# Side-chain swaps in a nanobody against a bacterial Xre/MbcA/ParS-like antitoxin

The target, a bacterial antitoxin Xre/MbcA/ParS-like toxin-binding domain-containing protein: MQINHICCSELQLEHELNMFFNNDKAQLDEWLDTPIPRLNGQCPRALLFIEEGRSELLTVLQEMRFGETA

The starting nanobody: QVQLVETGGGLVQAGGSLRLSCAASGNISSIKAMGWFRQAPGKQRELVAAISSTGSITYADSVKGRFTISRDNTKGSVYLQMNSLKPEDTAVYYCAALLGDDGRIARAYWGRGTQVTVSS

Structure prediction before any mutation:
């Protein structure tokens, strides 16, 4: 039984989102529903329907995290 | 859990219009967003339009100005008005819903799809 491979992207994304927003659920929900230019005006929540979107959003979060530390 | 049922597909001439409807049943109070995706034979499934429970709307560039998404939050229903249809809009259209509950961001549920065929 495989328990951790690419299919774990939902859990990884959830973890990264919670960490980035310091477990602030209200701030996370607000961000998820806010159109952003990096996503061509899409809301981050619109990327959650399919795996390709979830992977793209994870990349966006990693870019935001790296840019803050650089 | 939700179940999603699409209606309104069919055959239409280029330049015509169709209105798709999607009815959700089950745990509709947990729905955070609904949307429409489409998949033509041999192509990947693509977003057409999505609308969040707070009213934020996203459209694919290829349908902007021609398609309009709307939602009735009280019924768990979402609609897609498709105007100025083109043969390249031919696809199976799927309704989707994102449910969010305690500790989870979202889980996607999908309908069976409805065929839209646009003839030239």
């Amino acid at each position: 039984m495989q328990i951790n491979h690419i299919c774990c992207s939902e859990l990884q994304l959830e973890h990264e989102l919670n960490m980035f927003f310091n477990n602030d659920k209200a701030q996370l929900d607000e961000w998820l529903d806010t159109p952003i230019p990096r996503l061509n005006g899409q809301c981050p929540r619109a990327l959650l329907f399919i795996e390709e979107g979830r992977s793209e959003l994870l990349t966006v979060l990693q870019e935001m995290r790296f840019g803050e530390t650089a | 859990q939700v179940q999603l049922v699409e209606t309104g597909g069919g055959l239409v001439q280029a330049g015509g219009s169709l209105r798709l409807s999607c009815a959700a049943s089950g745990n509709i109070s947990s729905i955070k967003a609904m949307g429409w995706f489409r998949q033509a034979p041999g192509k990947q499934r693509e977003l057409v339009a999505a609308i969040s429970s707070t009213g934020s709307i996203t459209y694919a560039d290829s349908v902007k100005g021609r398609f309009t998404i709307s939602r009735d939050n009280t019924k768990g229903s979402v609609y897609l008005q498709m105007n100025s249809l083109k043969p390249e809009d031919t696809a199976v259209y799927y309704c989707a819903a994102l449910l969010g509950d305690d500790g989870r961001i979202a889980r996607a549920y999908w309908g069976r799809g409805t065929q839209v065929t646009v003839s030239s």

The target's site combines helical residues, including Glu14, Leu17, Asp33, Arg45 and Leu48, with loop residues such as Pro35, Gln42, Cys43, Phe49 and Ile50. At the start, the binder's Ala33, Phe37, Ala96, Leu98, Ala108 and Trp110 gather around target Phe49. CDR2 meets target Asp33, Gln42 and Ala46, while CDR3 reaches target Glu14 through Arg104 and Ile105.

All structures and binding outcomes here are computed, and none has been tested by experiment. Numbering is sequential along each chain, with no antibody scheme. Swaps are always in the binder, and each design is made from and compared with the current lead, initially the starting nanobody.

## A33D, G103N and I105Y

With A33D, G103N and I105Y, computed binding goes down sharply. The model cannot place the binder reliably, so new contacts are unknown. Binder Ala33 lay against target Phe49, and Ile105 against target Glu14 and Leu17, while Gly103 hardly engaged. A charge beside an aromatic ring or a bulky tyrosine could each be responsible.

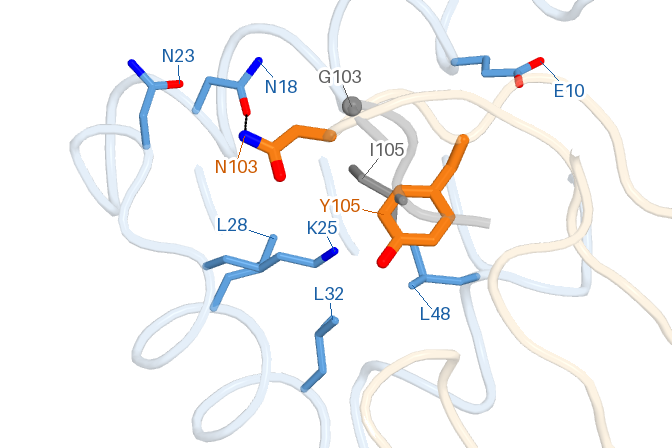
I105Y and G103N with target Asn18, Lys25, Leu28 and Leu32; close-ups show old side chains gray, new ones orange and target residues blue. In every panel, a dashed line is a polar contact in that particular model; the text counts only contacts that most of the models share.

## T58S, L98P and R104L

The design carrying T58S, L98P and R104L scores far below the current lead, and has no dependable pose. Binder Thr58 rested on target Gln42 and Ala46, Leu98 on target Arg45, Leu48 and Phe49, and Arg104 formed a salt bridge with target Glu14. Leucine cannot make that bridge, and proline may distort the base of CDR3.

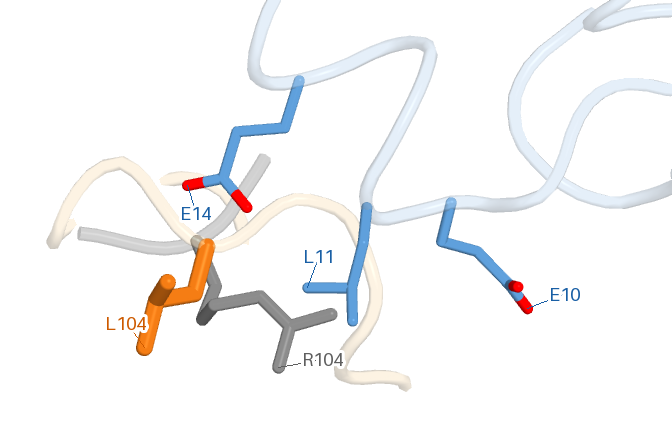
R104L with target Glu10, Leu11 and Glu14.

## S56Y and R104K

S56Y and R104K leave predicted affinity about unchanged. In CDR2, position 56 trades a hydrogen bond to the target's Asp33 backbone for tyrosine packing on target Pro35 and Cys43. Binder Lys104 only grazes target Glu14, without arginine's salt bridge or backbone hydrogen bond. A gain and a loss may be cancelling, and neither swap is kept.

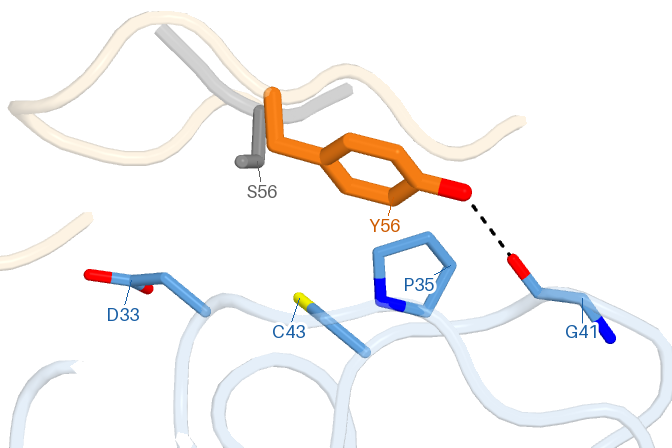
S56Y with target Asp33, Pro35, Gly41 and Cys43.

## K32S, G35Y and G103A

Combining K32S, G35Y and G103A makes the nanobody much less likely to bind, by the model. No trustworthy complex emerges. Binder Lys32 lay along target Arg45, and Gly35 sat just within reach of target Phe49. A tyrosine there plausibly takes the room that ring needs, although the other swaps may contribute.

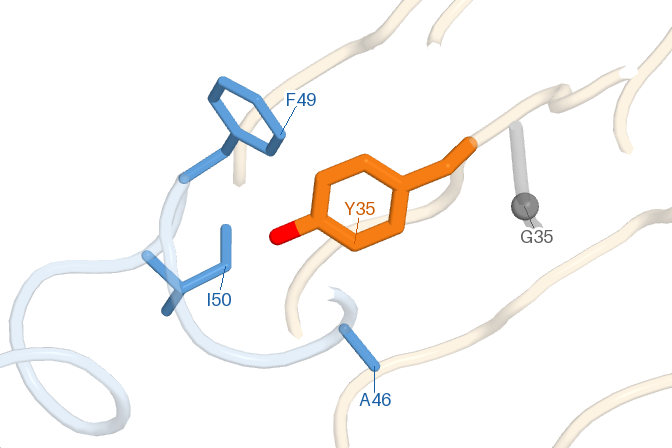
G35Y with target Ala46, Phe49 and Ile50.

## G35L and S56G

The pair G35L and S56G is computed to be strongly unfavorable. Again the pose is unresolved. Glycine removes the hydroxyl from binder Ser56, which was hydrogen-bonded to the target's Asp33 backbone. Both enlargements of binder Gly35 now accompany a steep fall, which suggests crowding near target Phe49.

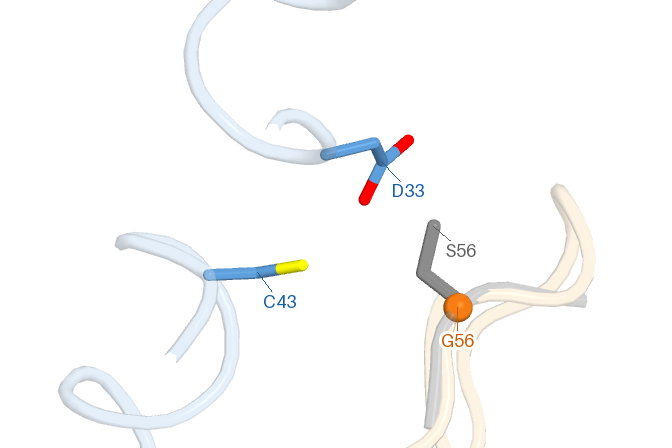
S56G, laid onto the earlier design's pose, with target Asp33 and Cys43.

## K32E, T54R and L98V

After K32E, T54R and L98V, computed binding holds roughly level. Binder Glu32 forms salt bridges with target Lys25 and Arg45 but sits near the like-charged target Asp29. Binder Arg54 pairs with target Asp33, which threonine had scarcely reached. Binder Val98 keeps target Leu48 and Phe49 but loses Arg45. The new charge pairs bring no net gain, and the current lead stays.

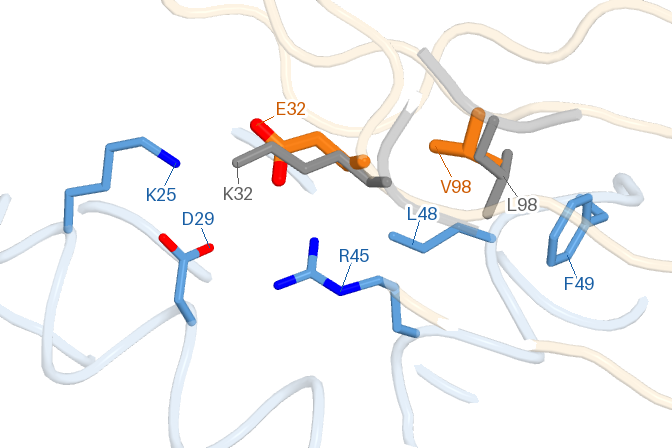
L98V and K32E with target Lys25, Asp29, Arg45, Leu48 and Phe49.

## D102I, I105V and A106T

The CDR3 swaps D102I, I105V and A106T score about level with the current lead. Binder Ile102 finds target Leu28, and Thr106 hydrogen-bonds to target Glu14 where alanine packed on target Leu48. Meanwhile the shorter Val105 loses target Leu17, and binder Arg104 loses its salt bridge. The loop seems to exchange contacts of similar worth, and the swaps are dropped.

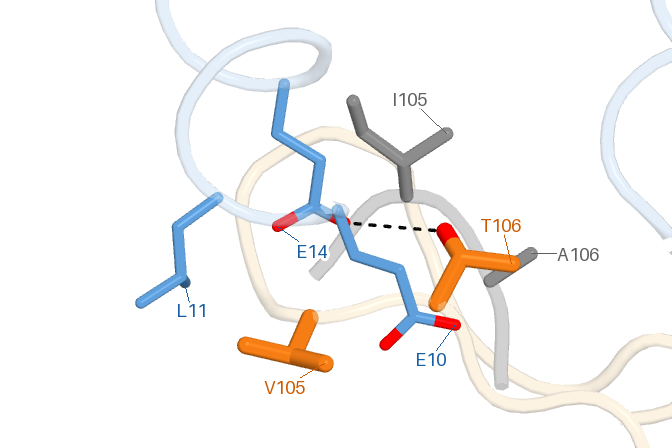
I105V and A106T with target Glu10, Leu11 and Glu14, the old binder laid onto the new pose.

## S52T, S56I and A106S

With S52T, S56I and A106S, predicted affinity is higher, and this design becomes the current lead. Binder Thr52 packs on target Asp33, which serine only brushed. Binder Ile56 gives up serine's hydrogen bond to lie on target Pro35 and Cys43, a nonpolar patch suited to it. Binder Ser106 loosens its contact with target Leu48. Better CDR2 packing is a likely explanation, though no swap is isolated.

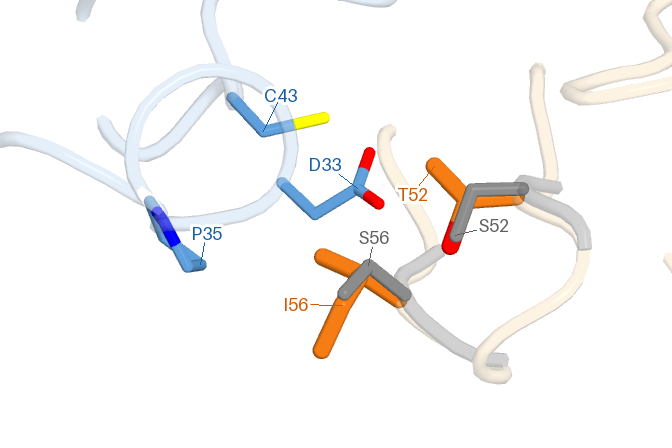
S56I and S52T with target Asp33, Pro35 and Cys43.

## T58E, A96Y and G103E

Computed binding drops steeply on adding T58E, A96Y and G103E. The model finds no convincing arrangement. Binder Thr58 lay on target Gln42 and Ala96 on target Phe49, with Gly103 at the fringe. Tyrosine may overfill the space beside Phe49, and glutamate may be too long for position 58.

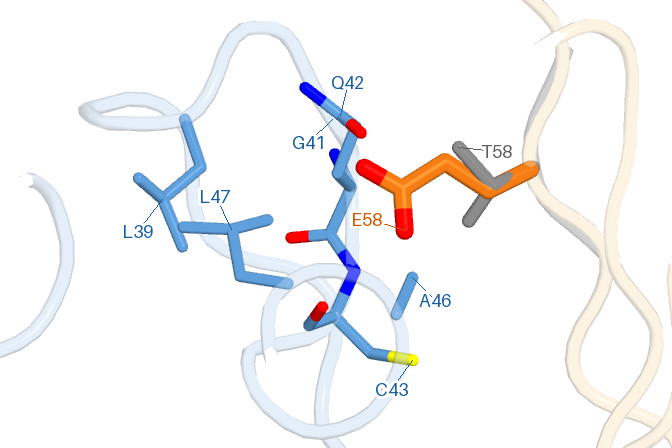
T58E, laid onto the earlier design's pose, with target Gln42, Cys43 and Ala46.

## T54V and G103D

T54V and G103D together are computed to be favorable, and both pass into the current lead. Valine replaces threonine's hydroxyl with a methyl group, and binder position 54 now packs on target Asp33. Binder Asp103 only skims target Glu14, while Ser106 settles onto target Leu48. Closer packing may account for the gain; the contacts reveal no direct role for the aspartate.

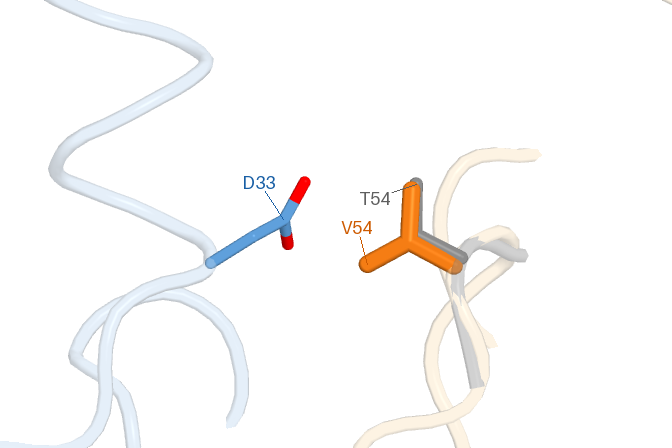
T54V with target Asp33.

## T52S, T58I and I105T

The design with T52S, T58I and I105T scores far below the current lead. Binder position 52 remains marginal to target Asp33, and Ile58 adds target Ala46 to its Gln42 contact. Binder Thr105 keeps the backbone hydrogen bond to target Glu14 and packing on Glu14 and Leu28, but loses Leu17. A polar group among leucines could be costly, yet these modest changes do not fully explain the fall.

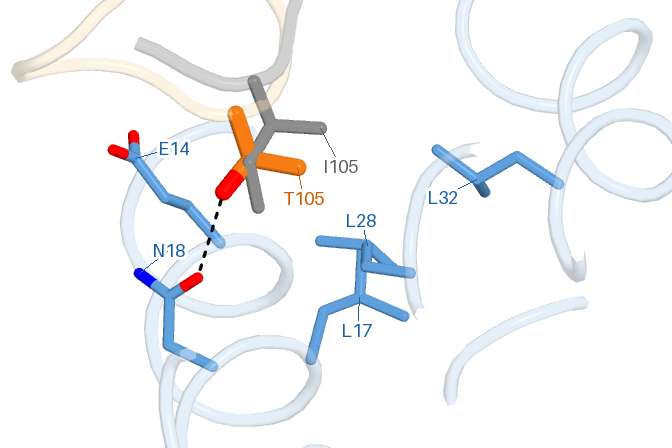
I105T with target Glu14, Leu17, Asn18, Leu28 and Leu32.

## K32S, L98V and D103Y

Predicted affinity is much lower with K32S, L98V and D103Y. Binder Ser32 hydrogen-bonds to target Arg45 but forfeits the salt bridge lysine had to target Asp29. Binder Val98 loses target Arg45, and Tyr103 makes only glancing contacts. Further along CDR3, Arg104 loses its bridge to target Glu14, Ile105 leaves target Leu28 and Ser106 leaves target Leu48. L98V was tolerated earlier, so the cost may lie in this combined loosening.

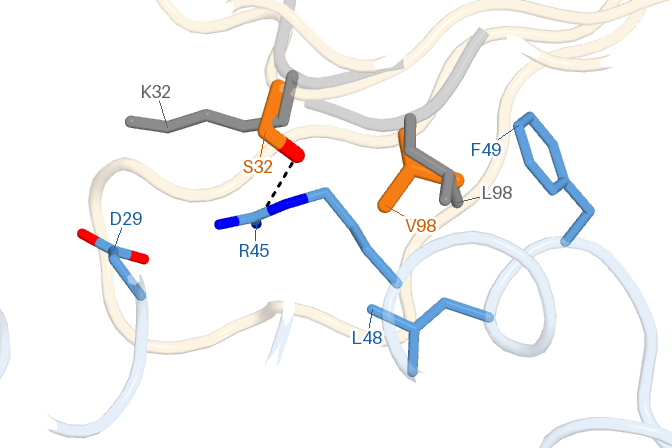
L98V and K32S with target Asp29, Arg45, Leu48 and Phe49.

## T58S, D101S and R107K

T58S, D101S and R107K make little difference to computed binding. Binder Ser58 stays on target Gln42 and adds a hydrogen bond to the target's Cys43 backbone, while the backbone of binder Tyr59 bonds to Gln42. Binder Ser101 and Lys107 have no lasting target contact. Ser106 slips off target Leu48, perhaps offsetting the new bonds, and the current lead is retained.

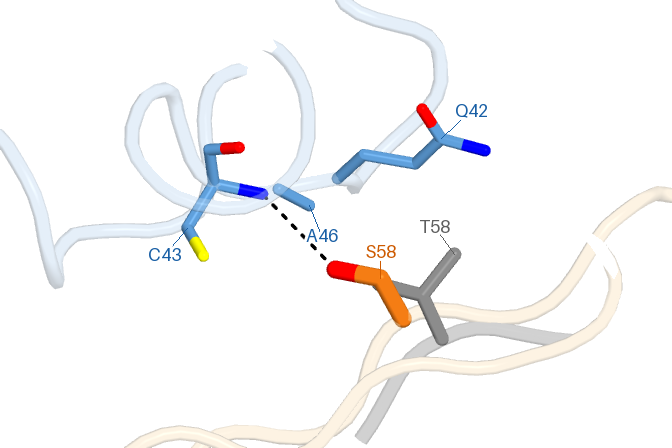
T58S with target Gln42, Cys43 and Ala46.

## I57P, T58S and D102E

With I57P, T58S and D102E, the nanobody is more likely to bind, by the model, and all three are carried forward. The hydrogen bonds from binder Ser58 and Tyr59 to target Cys43 and Gln42 reappear, this time with the Leu48 contact intact. Binder Glu102 loses the backbone hydrogen bond that Asp102 made to target Lys25. Pro57, like isoleucine, has no steady target contact, but may stiffen CDR2. Since T58S also appeared in an unimproved design, it cannot take sole credit.

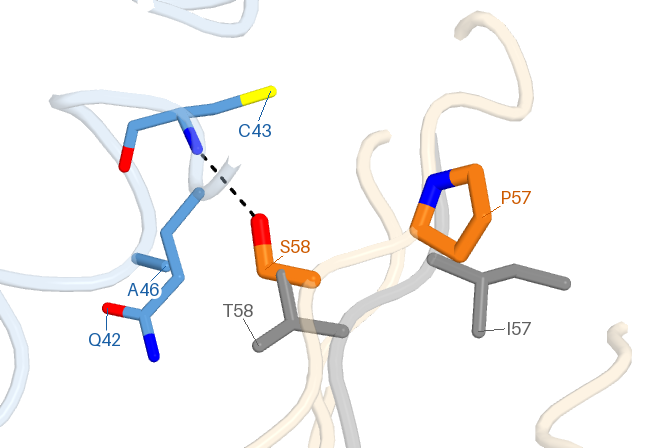
T58S and I57P with target Gln42, Cys43 and Ala46.

## A33Q, A97I and S106W

Computed binding goes down with A33Q, A97I and S106W. Binder Gln33 extends beyond target Arg45 to Ala46 and Phe49, bonding to the Ala46 backbone. Binder Trp106 spreads from target Leu48 to Glu10, Leu13, Glu14 and Arg54, while position 97 stays peripheral. However, binder Ala50 leaves target Phe49 and Val54 leaves target Asp33. The added bulk may displace CDR2, so wider contact need not mean better fit.

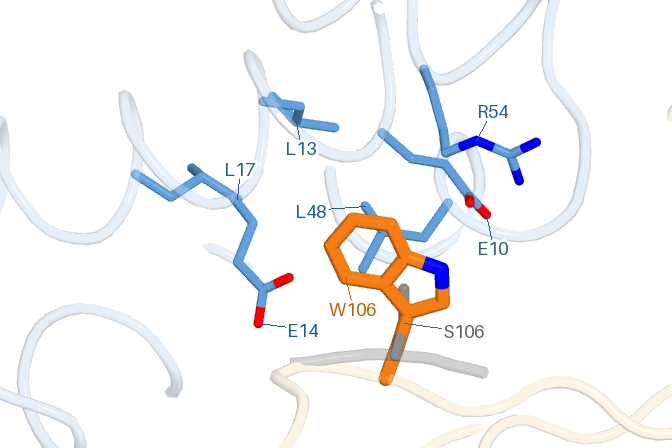
S106W with target Glu10, Leu13, Glu14, Leu17, Leu48 and Arg54.

## A96V, L98V and I105S

The set A96V, L98V and I105S is computed to be highly unfavorable. The binder's placement becomes uncertain. Its Ala96 and Leu98 both lay on target Phe49, and Ile105 on target Glu14, Leu17 and Leu28. Valine may crowd position 96, while serine removes most of the nonpolar surface at 105.

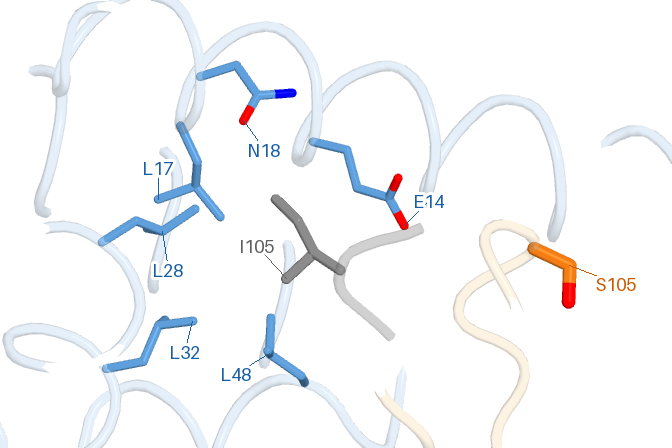
I105S, laid onto the earlier design's pose, with target Glu14, Leu17, Leu28 and Leu48.

## K32T, E102D and I105L

Predicted affinity is essentially unchanged by K32T, E102D and I105L, so the current lead stands. Binder Thr32 packs on target Arg45 as lysine did, and Asp102 loses a faint contact with target Lys25. Binder Leu105 keeps its hold on target Glu14 and exchanges target Leu17 and Leu28 for Leu48. An aliphatic side chain here can apparently use either part of this leucine-rich surface.

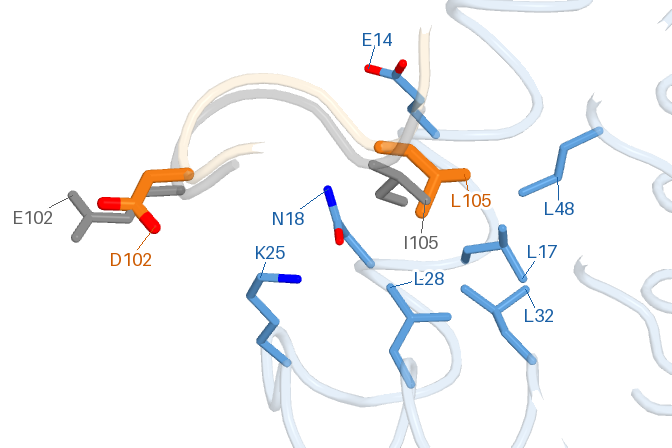
I105L and E102D with target Glu14, Leu17, Lys25, Leu28 and Leu48.

## What this target wants from a binder

The best design carries S52T, T54V, S56I, I57P, T58S, D102E, G103D and A106S. Its predicted binding is far above that of the start, and its modelled interface is confident.

Its sequence: QVQLVETGGGLVQAGGSLRLSCAASGNISSIKAMGWFRQAPGKQRELVAAITSVGIPSYADSVKGRFTISRDNTKGSVYLQMNSLKPEDTAVYYCAALLGDEDRISRAYWGRGTQVTVSS

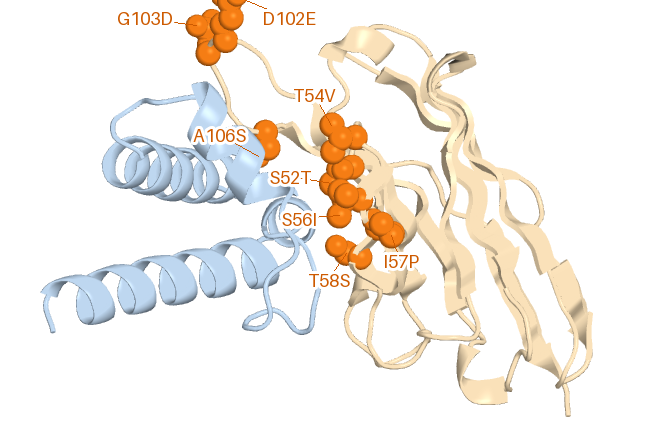
The whole final complex, with the target pale blue, the binder pale orange and side chains that differ from the start as orange spheres.

Every design changes several residues, so single-position preferences are inferences. The predictions favor a nonpolar cradle for target Phe49, built from binder Phe37, Ala50, Ala96, Leu98 and Trp110, with Phe37 and Trp110 also covering target Ile50. Binder positions 33, 35 and 96 appear best kept small: every design enlarging one scores lower.

In CDR2, the predictions favor compact packing: binder Thr52 and Val54 on target Asp33, and Ile56 on target Pro35 and Cys43. A small hydroxyl side chain suits position 58, where serine, alongside Pro57, accompanies hydrogen bonds to target Gln42 and Cys43. Binder Lys64 adds one to the target's Asn40 backbone.

In CDR3, the best design pairs Arg104 with target Glu10 and Glu14, although some designs lose the Glu14 bridge without a net computed cost. Position 105 appears to need an aliphatic side chain, since valine and leucine occur in level designs, and tyrosine, threonine and serine only in much poorer ones. A small residue at 106 suffices against target Leu48.

Overall, the predictions favor close fit over extra bulk or extra charge pairs, and argue against crowding target Phe49 or making binder position 105 polar.